The site on bacterial translation initiation factor IF-1 posed a mixed chemical problem: aliphatic side chains on its strands lay beside polar groups and loops, and an antibody Fv had to cover the former while compensating the latter for any water it displaced. All structures and binding changes described here were computational predictions, not experimental observations.

Target sequence: MAKDAIKIRAKVKEIYSTDEYLVTLESGQDIKANISGKMRVNRIRILPGDEVDVELSPYNLQRGRITYRHNR

Starting Fv: VH: QVQLVQSGAEVKKPGSSVKVSCKSSGGSILNARLSWVRQAPGQGLDWMGGIIPMIGYTAYAQKFQGRVTISADIFSNTAYMELNSLTSEDTAVYFCARSNVLNKSIFYDVWGQGTTVTVSS VL: QSALTQPPAVSGTPGQRVTISCSGSDSKIAGLDINWYQQFPGTAPKLLIYSNNKRPSVVPDRFSGSKSGTSASLAISGLQSEDEAEYYCAAVIDAFQRLVFGGGTQLTVL

Predicted complex (target, then binder):
Amino acid sequence: MAKDAIKIRAKVKEIYSTDEYLVTLESGQDIKANISGKMRVNRIRILPGDEVDVELSPYNLQRGRITYRHNR
Amino acid sequence: QVQLVQSGAEVKKPGSSVKVSCKSSGGSILNARLSWVRQAPGQGLDWMGGIIPMIGYTAYAQKFQGRVTISADIFSNTAYMELNSLTSEDTAVYFCARSNVLNKSIFYDVWGQGTTVTVSS
Amino acid sequence: QSALTQPPAVSGTPGQRVTISCSGSDSKIAGLDINWYQQFPGTAPKLLIYSNNKRPSVVPDRFSGSKSGTSASLAISGLQSEDEAEYYCAAVIDAFQRLVFGGGTQLTVL
């Protein structure tokens, strides 16, 4: 029910596939993140160095979902 | 074993600010959710806000939004809570508490000893 | 006021079983895990129950928790004089990880 996601800013470090990325958090720690379905449908291209918004479950801070790419 | 040790008691005048520290030993605050909870004399527990240092995330209770700042210093393994514009209604014991980010649920099993802040004119 | 409501006081005699209720103010509380904390005068709260009904190993098994819908309960069996304390239920209620406490229940052992 109250499973709203934590929304944070991160920087893309590495691309594993069209769907899976490594992002660096403000703390310097890296986590895996998947692109959101909406961004995939809209064909949003993500490159290393891009700043992105990432959603995290409060119960799993080791995985995120990329929901937005900020302008270069 | 993780322990939280807070800074000592403070006596403050109305209108001033207080900054309480919470030092972790036996575990890094990168593995923690840290919350600040206060308790006025004879009253219940009142959550003020918290921080998740690993992701740079802070949250504040609406009652304290704009007056409270919570921060963490990973190098000193210490969290801080600063409360501004103090009034006598801010007289309370202030606790920090820790939840391990690796737990599958959120619960606070380690607490600091509390810091008494007295605000008097 | 608090989204979690507790009776302000309960009492019992040594050896009895007592319960302390914790009721949510709306249906969103029904999906939340409830934790319970014990607090003696002049000390920090201590975790008794997490995730509705789970007990840390250091907590005696005469403490138990349960939850049904928007209502949770802490039960203390074999009541002892050292159980005289204040008891708080708590929940984390949104994506901001806001922690909400009930108003607290003073348990008196007669």

Numbering ran sequentially along each chain, without an antibody scheme. Binder residues are marked VH or VL; unmarked residues belong to IF-1.

The first mutant combined VH I106F with VL L32F, replacing side chains that rested on Tyr59 and Met1, respectively. Predicted affinity was essentially unchanged, and the starting Fv remained the parent sequence. VH Phe106 reached Pro58 as well as Tyr59, while VL Phe32 lost Met1, so the effects may have cancelled.

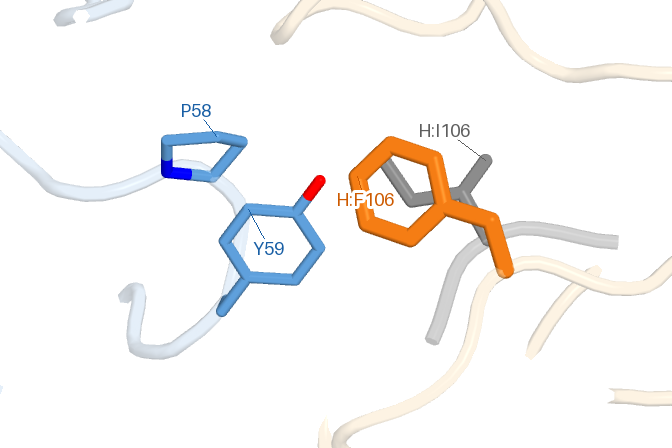
VH I106F beside Pro58 and Tyr59, with the old side chain gray, the new one orange and target residues blue. Dashes in these pictures mark polar contacts in a single prediction; the text follows the consensus of the predictions, so the two can differ.

VH K104S shortened a CDR-H3 lysine that only grazed Tyr59. The mutant came out level in the prediction and was set aside. Serine grazed the same ring, suggesting that the lysine's charge and length contributed little.

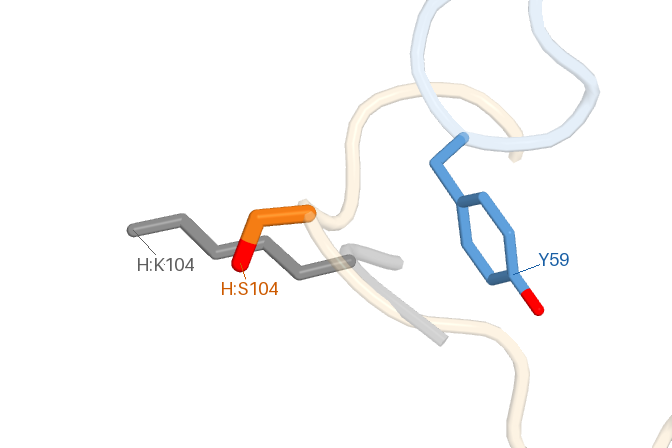
VH K104S near Tyr59.

VH L30I and G56H changed residues in marginal contact with Ser27 and Glu26, respectively. In silico, this pair merely matched the parent sequence, which stood. VH Ile30 met Gln29 and VH His56 lay against Glu26 and Ser27, but covering more of this polar surface apparently brought no net benefit.

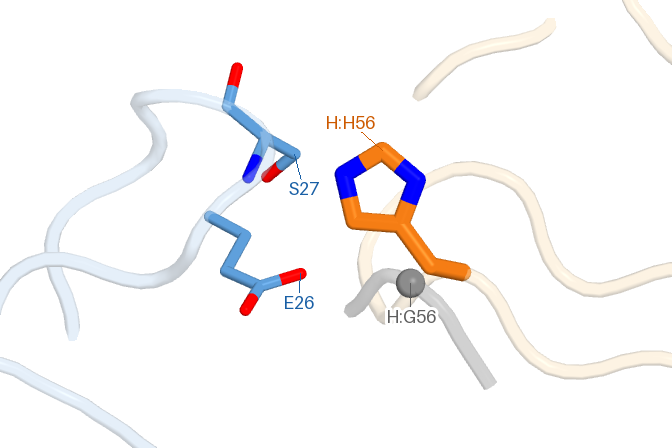
VH G56H with Glu26 and Ser27.

VH L30M, at the leucine skimming Ser27, was paired with VL A95W, at an alanine sitting against Asp4 and Ala5. The result was a poorer predicted binder. No reliable pose emerged; tryptophan may have been too large for the alanine's space, although neither mutation was tested alone.

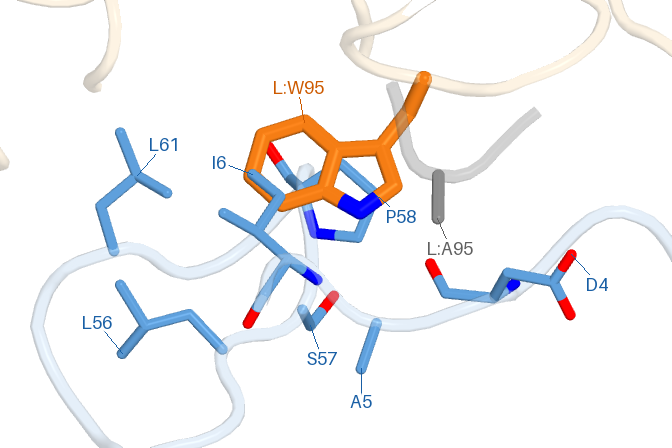
VL A95W overlaid on the parent pose, near Asp4, Ala5, Ile6 and Pro58.

In CDR-H2, VH P53I replaced a proline that brushed Ser27, and VH I55V trimmed an isoleucine nestled among Ile6, Ile8, Leu25 and Leu56. The prediction showed neither gain nor loss, and the pair was not kept. VH Ile53 still brushed Ser27, and VH Val55 retained only Ile6 and Ile8. A smaller branched hydrophobe seemed adequate in this combination.

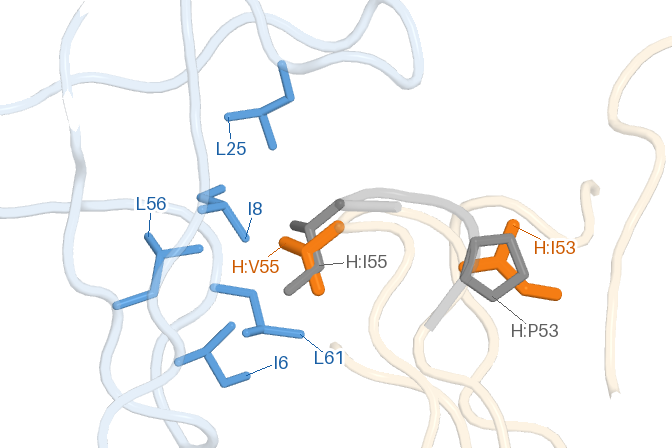
VH I55V and P53I with Ile6, Ile8, Leu25, Leu56 and Leu61.

VL Q97T altered a CDR-L3 glutamine at the fringe of Ile6 and Pro58. Predicted affinity held steady, leaving the parent sequence in place. Threonine made no lasting contact, while VL Phe96 picked up Pro58 and VL Ala95 released Asp4, perhaps an even trade.

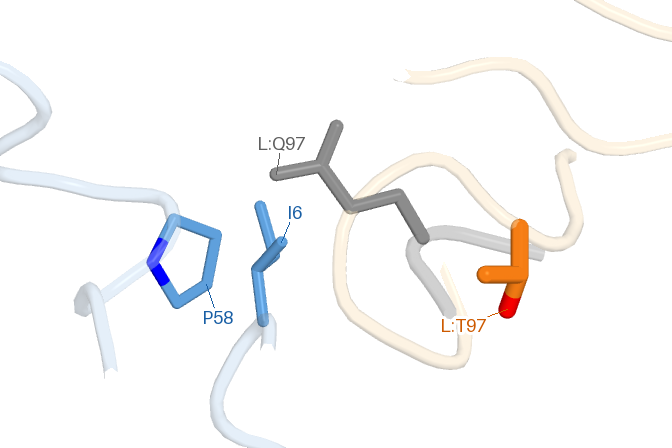
VL Q97T beside Ile6 and Pro58.

VH M54F was combined with VH N103V. The methionine had touched Gln29 and Leu61 and hydrogen-bonded through its backbone to Ser27; the asparagine had scarcely reached Tyr59. This mutant came out ahead in the prediction and became the parent sequence. VH Phe54 kept the methionine's contacts and added Ile31 and Gln62, while VH Ile55 exchanged Ile8 for Leu61. VH Val103 had no stable partner, so broader packing by the ring was a plausible explanation, though it was not isolated.

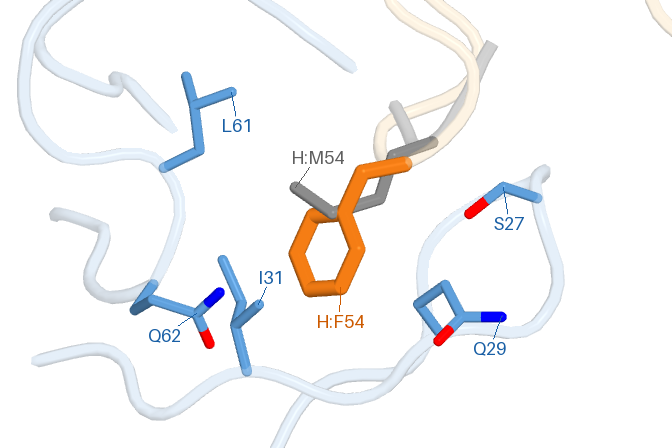
VH M54F among Ser27, Gln29, Ile31, Leu61 and Gln62.

VH F54N and Y57Q put amides in place of the ring spanning Gln29, Ile31, Leu61 and Gln62 and the tyrosine lying on Ile6. Predicted affinity was far lower. The complex could not be modelled with confidence, possibly because small polar groups could not replace the aromatic surface.

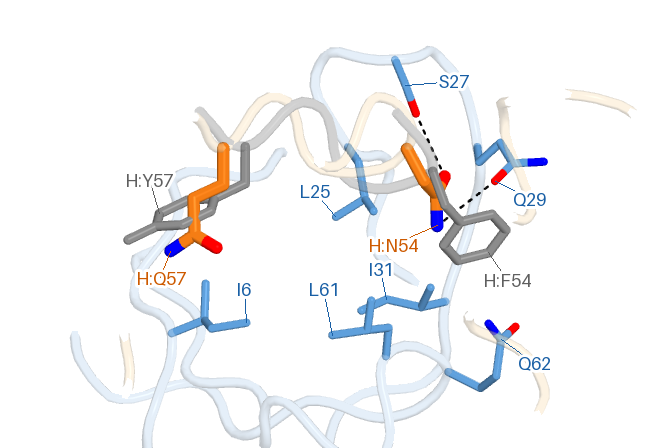
VH F54N and Y57Q with Ile6, Gln29, Ile31, Leu61 and Gln62.

VH F54M and I55S changed the same phenylalanine and the adjacent isoleucine, which now contacted Ile6, Leu25, Leu56 and Leu61. A large predicted loss followed, with no dependable pose. Methionine had supported a pose earlier, so suspicion fell on serine facing an aliphatic patch, although losing the ring could also have contributed.

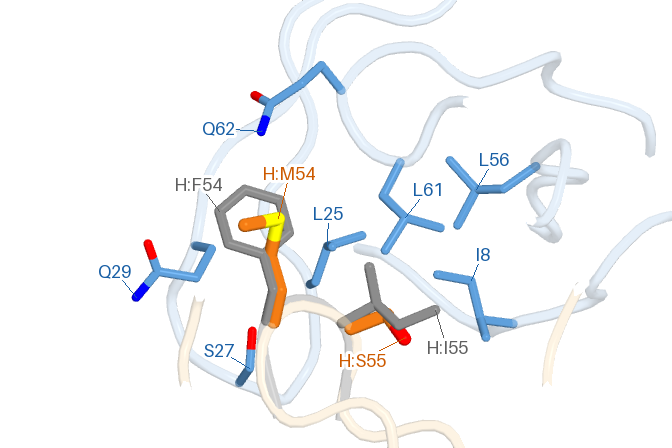
VH F54M and I55S superimposed on the parent pose, near Leu25, Gln29, Leu56 and Leu61.

VH Y57K replaced the tyrosine on Ile6, and VH L102N replaced a CDR-H3 leucine with no consistent target contact. The mutant outperformed the parent sequence in silico, and both mutations were carried forward. VH Lys57 hydrogen-bonded to the backbone of Lys7, and VH Asn102 to that of Leu61. Either or both may have helped by satisfying main-chain polar groups around the hydrophobic patch.

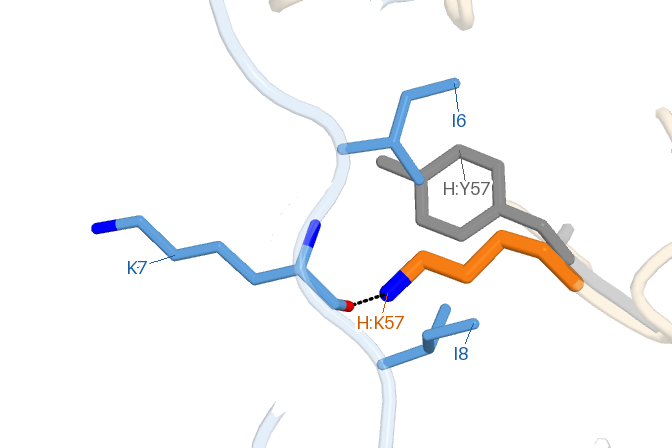
VH Y57K alongside Ile6, Lys7 and Ile8.

VH L30W enlarged a CDR-H1 leucine that by then leaned on Gln29. It came out far behind in the prediction. Tryptophan touched both Ser27 and Gln29, so the contacts did not explain the loss; since isoleucine had been tolerated earlier, bulk was one possibility.

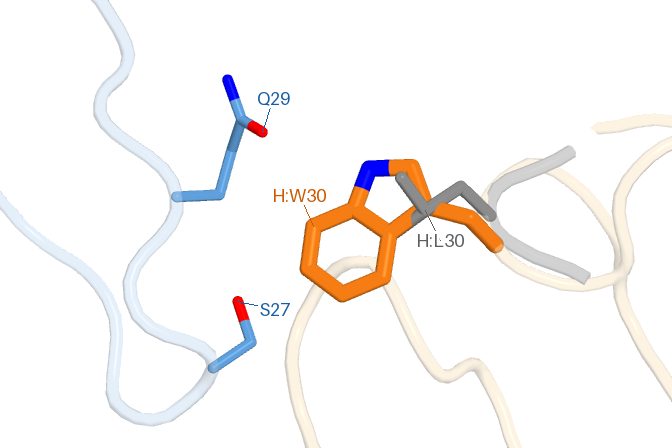
VH L30W next to Ser27 and Gln29.

VH I55Q and N102D changed the isoleucine against Ile6, Leu25, Leu56 and Leu61 and the asparagine bonded to the Leu61 backbone. This was a much poorer predicted binder, and its placement was uncertain. Glutamine probably suited the nonpolar patch badly, and aspartate lacks asparagine's side-chain hydrogen-bond donor, but the effects could not be separated.

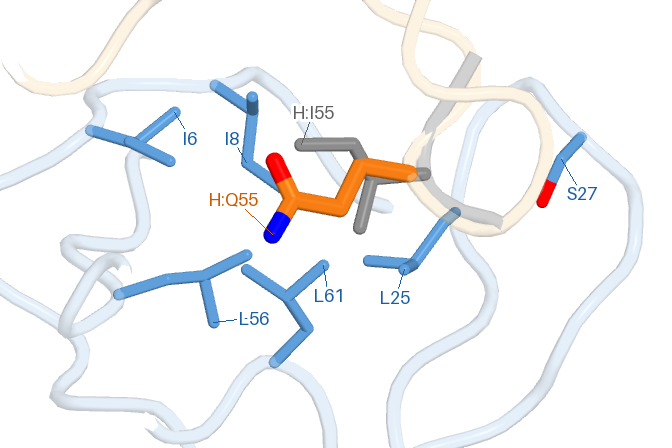
VH I55Q laid onto the parent pose, among Ile6, Ile8, Leu25, Leu56 and Leu61.

VH K57Y removed the lysine bonded to the Lys7 backbone, while VL D33W replaced an aspartate without a steady partner on IF-1. The mutant underperformed in silico. VH Tyr57 lay on Ile6 and Ile8 without the hydrogen bond, and VL Trp33 remained unengaged. The missing bond may have mattered, though an indirect effect of tryptophan was also possible.

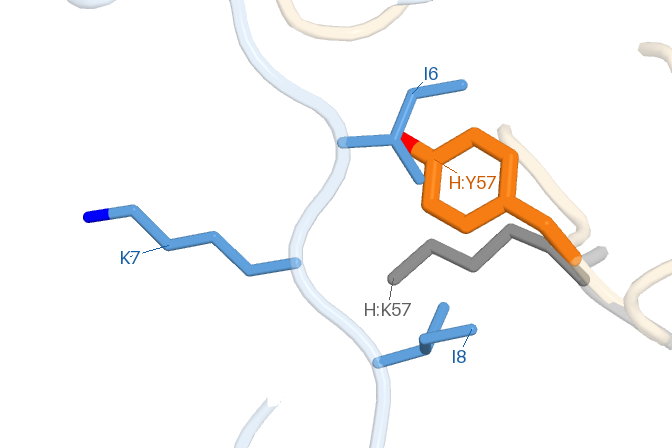
VH K57Y with Ile6, Lys7 and Ile8.

VH P53G exchanged the proline at the edge of Ser27 for glycine. Predicted affinity was much lower, and no pose could be trusted. Because isoleucine had been tolerated here, proline itself seemed dispensable; glycine's flexibility may instead have loosened the loop presenting VH Phe54 and VH Ile55.

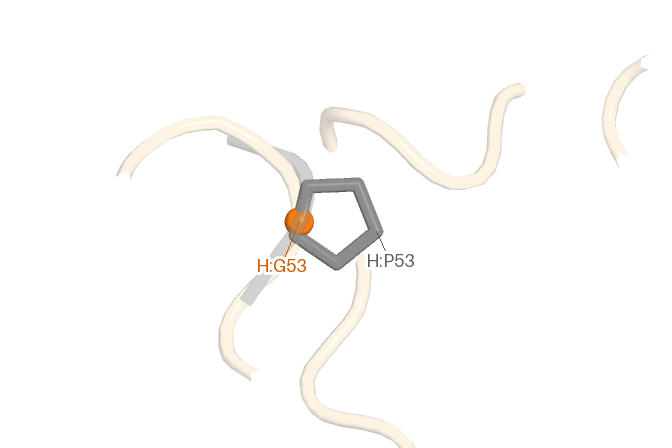
VH P53G, with no target residue near enough to be drawn.

VH F54M and K57Y restored the starting residues in place of the ring reaching Ile31 and Gln62 and the lysine bonded to Lys7. Together they gave a large predicted loss. Those contacts disappeared, leaving VH Met54 on Gln29 and Leu61, still bonded to Ser27, and VH Tyr57 on Ile6. VH Ile55 also shifted from Leu61 to Ile8, and VH Asn102 lost its hydrogen bond, suggesting that the contacts around Leu61 depended on one another.

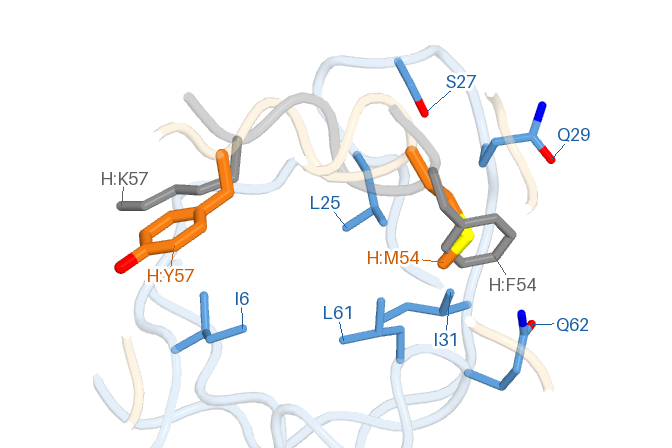
VH F54M and K57Y with Ile6, Ser27, Gln29, Ile31, Leu61 and Gln62.

VL F96G removed a CDR-L3 ring that rested against Pro58 and Tyr59. The mutant was a far better predicted binder and became the parent sequence. Glycine only skimmed Pro58, so its contacts did not account for the gain. Relief of crowding or added backbone freedom might have let the loop settle more favorably.

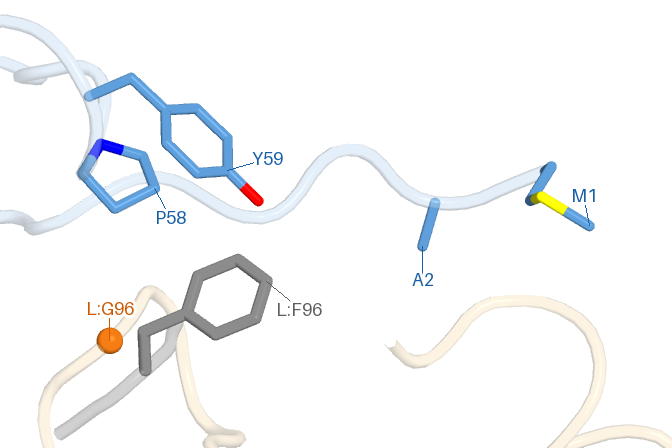
VL F96G with Met1, Ala2, Pro58 and Tyr59.

The best design overall carried VH M54F, Y57K, L102N and N103V with VL F96G. It came out far ahead of the starting Fv in the prediction, with a confidently modelled interface.

Final Fv: VH: QVQLVQSGAEVKKPGSSVKVSCKSSGGSILNARLSWVRQAPGQGLDWMGGIIPFIGKTAYAQKFQGRVTISADIFSNTAYMELNSLTSEDTAVYFCARSNVNVKSIFYDVWGQGTTVTVSS VL: QSALTQPPAVSGTPGQRVTISCSGSDSKIAGLDINWYQQFPGTAPKLLIYSNNKRPSVVPDRFSGSKSGTSASLAISGLQSEDEAEYYCAAVIDAGQRLVFGGGTQLTVL

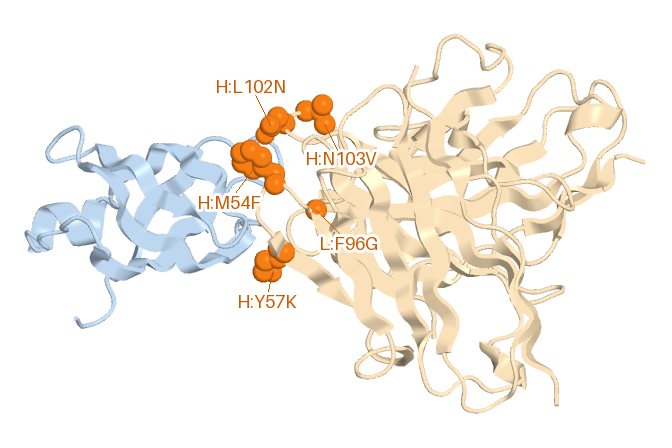
The whole final complex, with IF-1 pale blue, the Fv pale orange and side chains differing from the start as orange spheres.

The predictions favored a hydrophobic center built on CDR-H2. At VH 54, an aromatic ring covered Leu25, Gln29, Ile31, Leu61 and Gln62 while the backbone bonded to Ser27; at VH 55, a branched aliphatic side chain met Ile6, Leu25 and Leu56. Around them, VH Leu30 touched Gln29, VH Val101 touched Leu61, and VH Ile106 covered Pro58 and Tyr59. Hydrogen-bond donors suited the target's loop backbone, with VH Arg33 at Pro58 and VH Asn102 at Leu61. Lysine was favored at VH 57 alongside that asparagine, although in the final model it lay against Ile6 and Ile8 without its earlier hydrogen bond. In CDR-L3, small residues were preferred: VL Ala95 fitted against Asp4, Ala5, Ile6 and Pro58, next to VL Gly96, while VL Gln97 reached Ile6.

The predictions argued against glycine at VH 53, tryptophan at VH 30 and phenylalanine at VL 96. Less directly, through paired mutations, they also disfavored polar side chains at VH 54 and 55, aspartate at VH 102 and tryptophan at VL 95.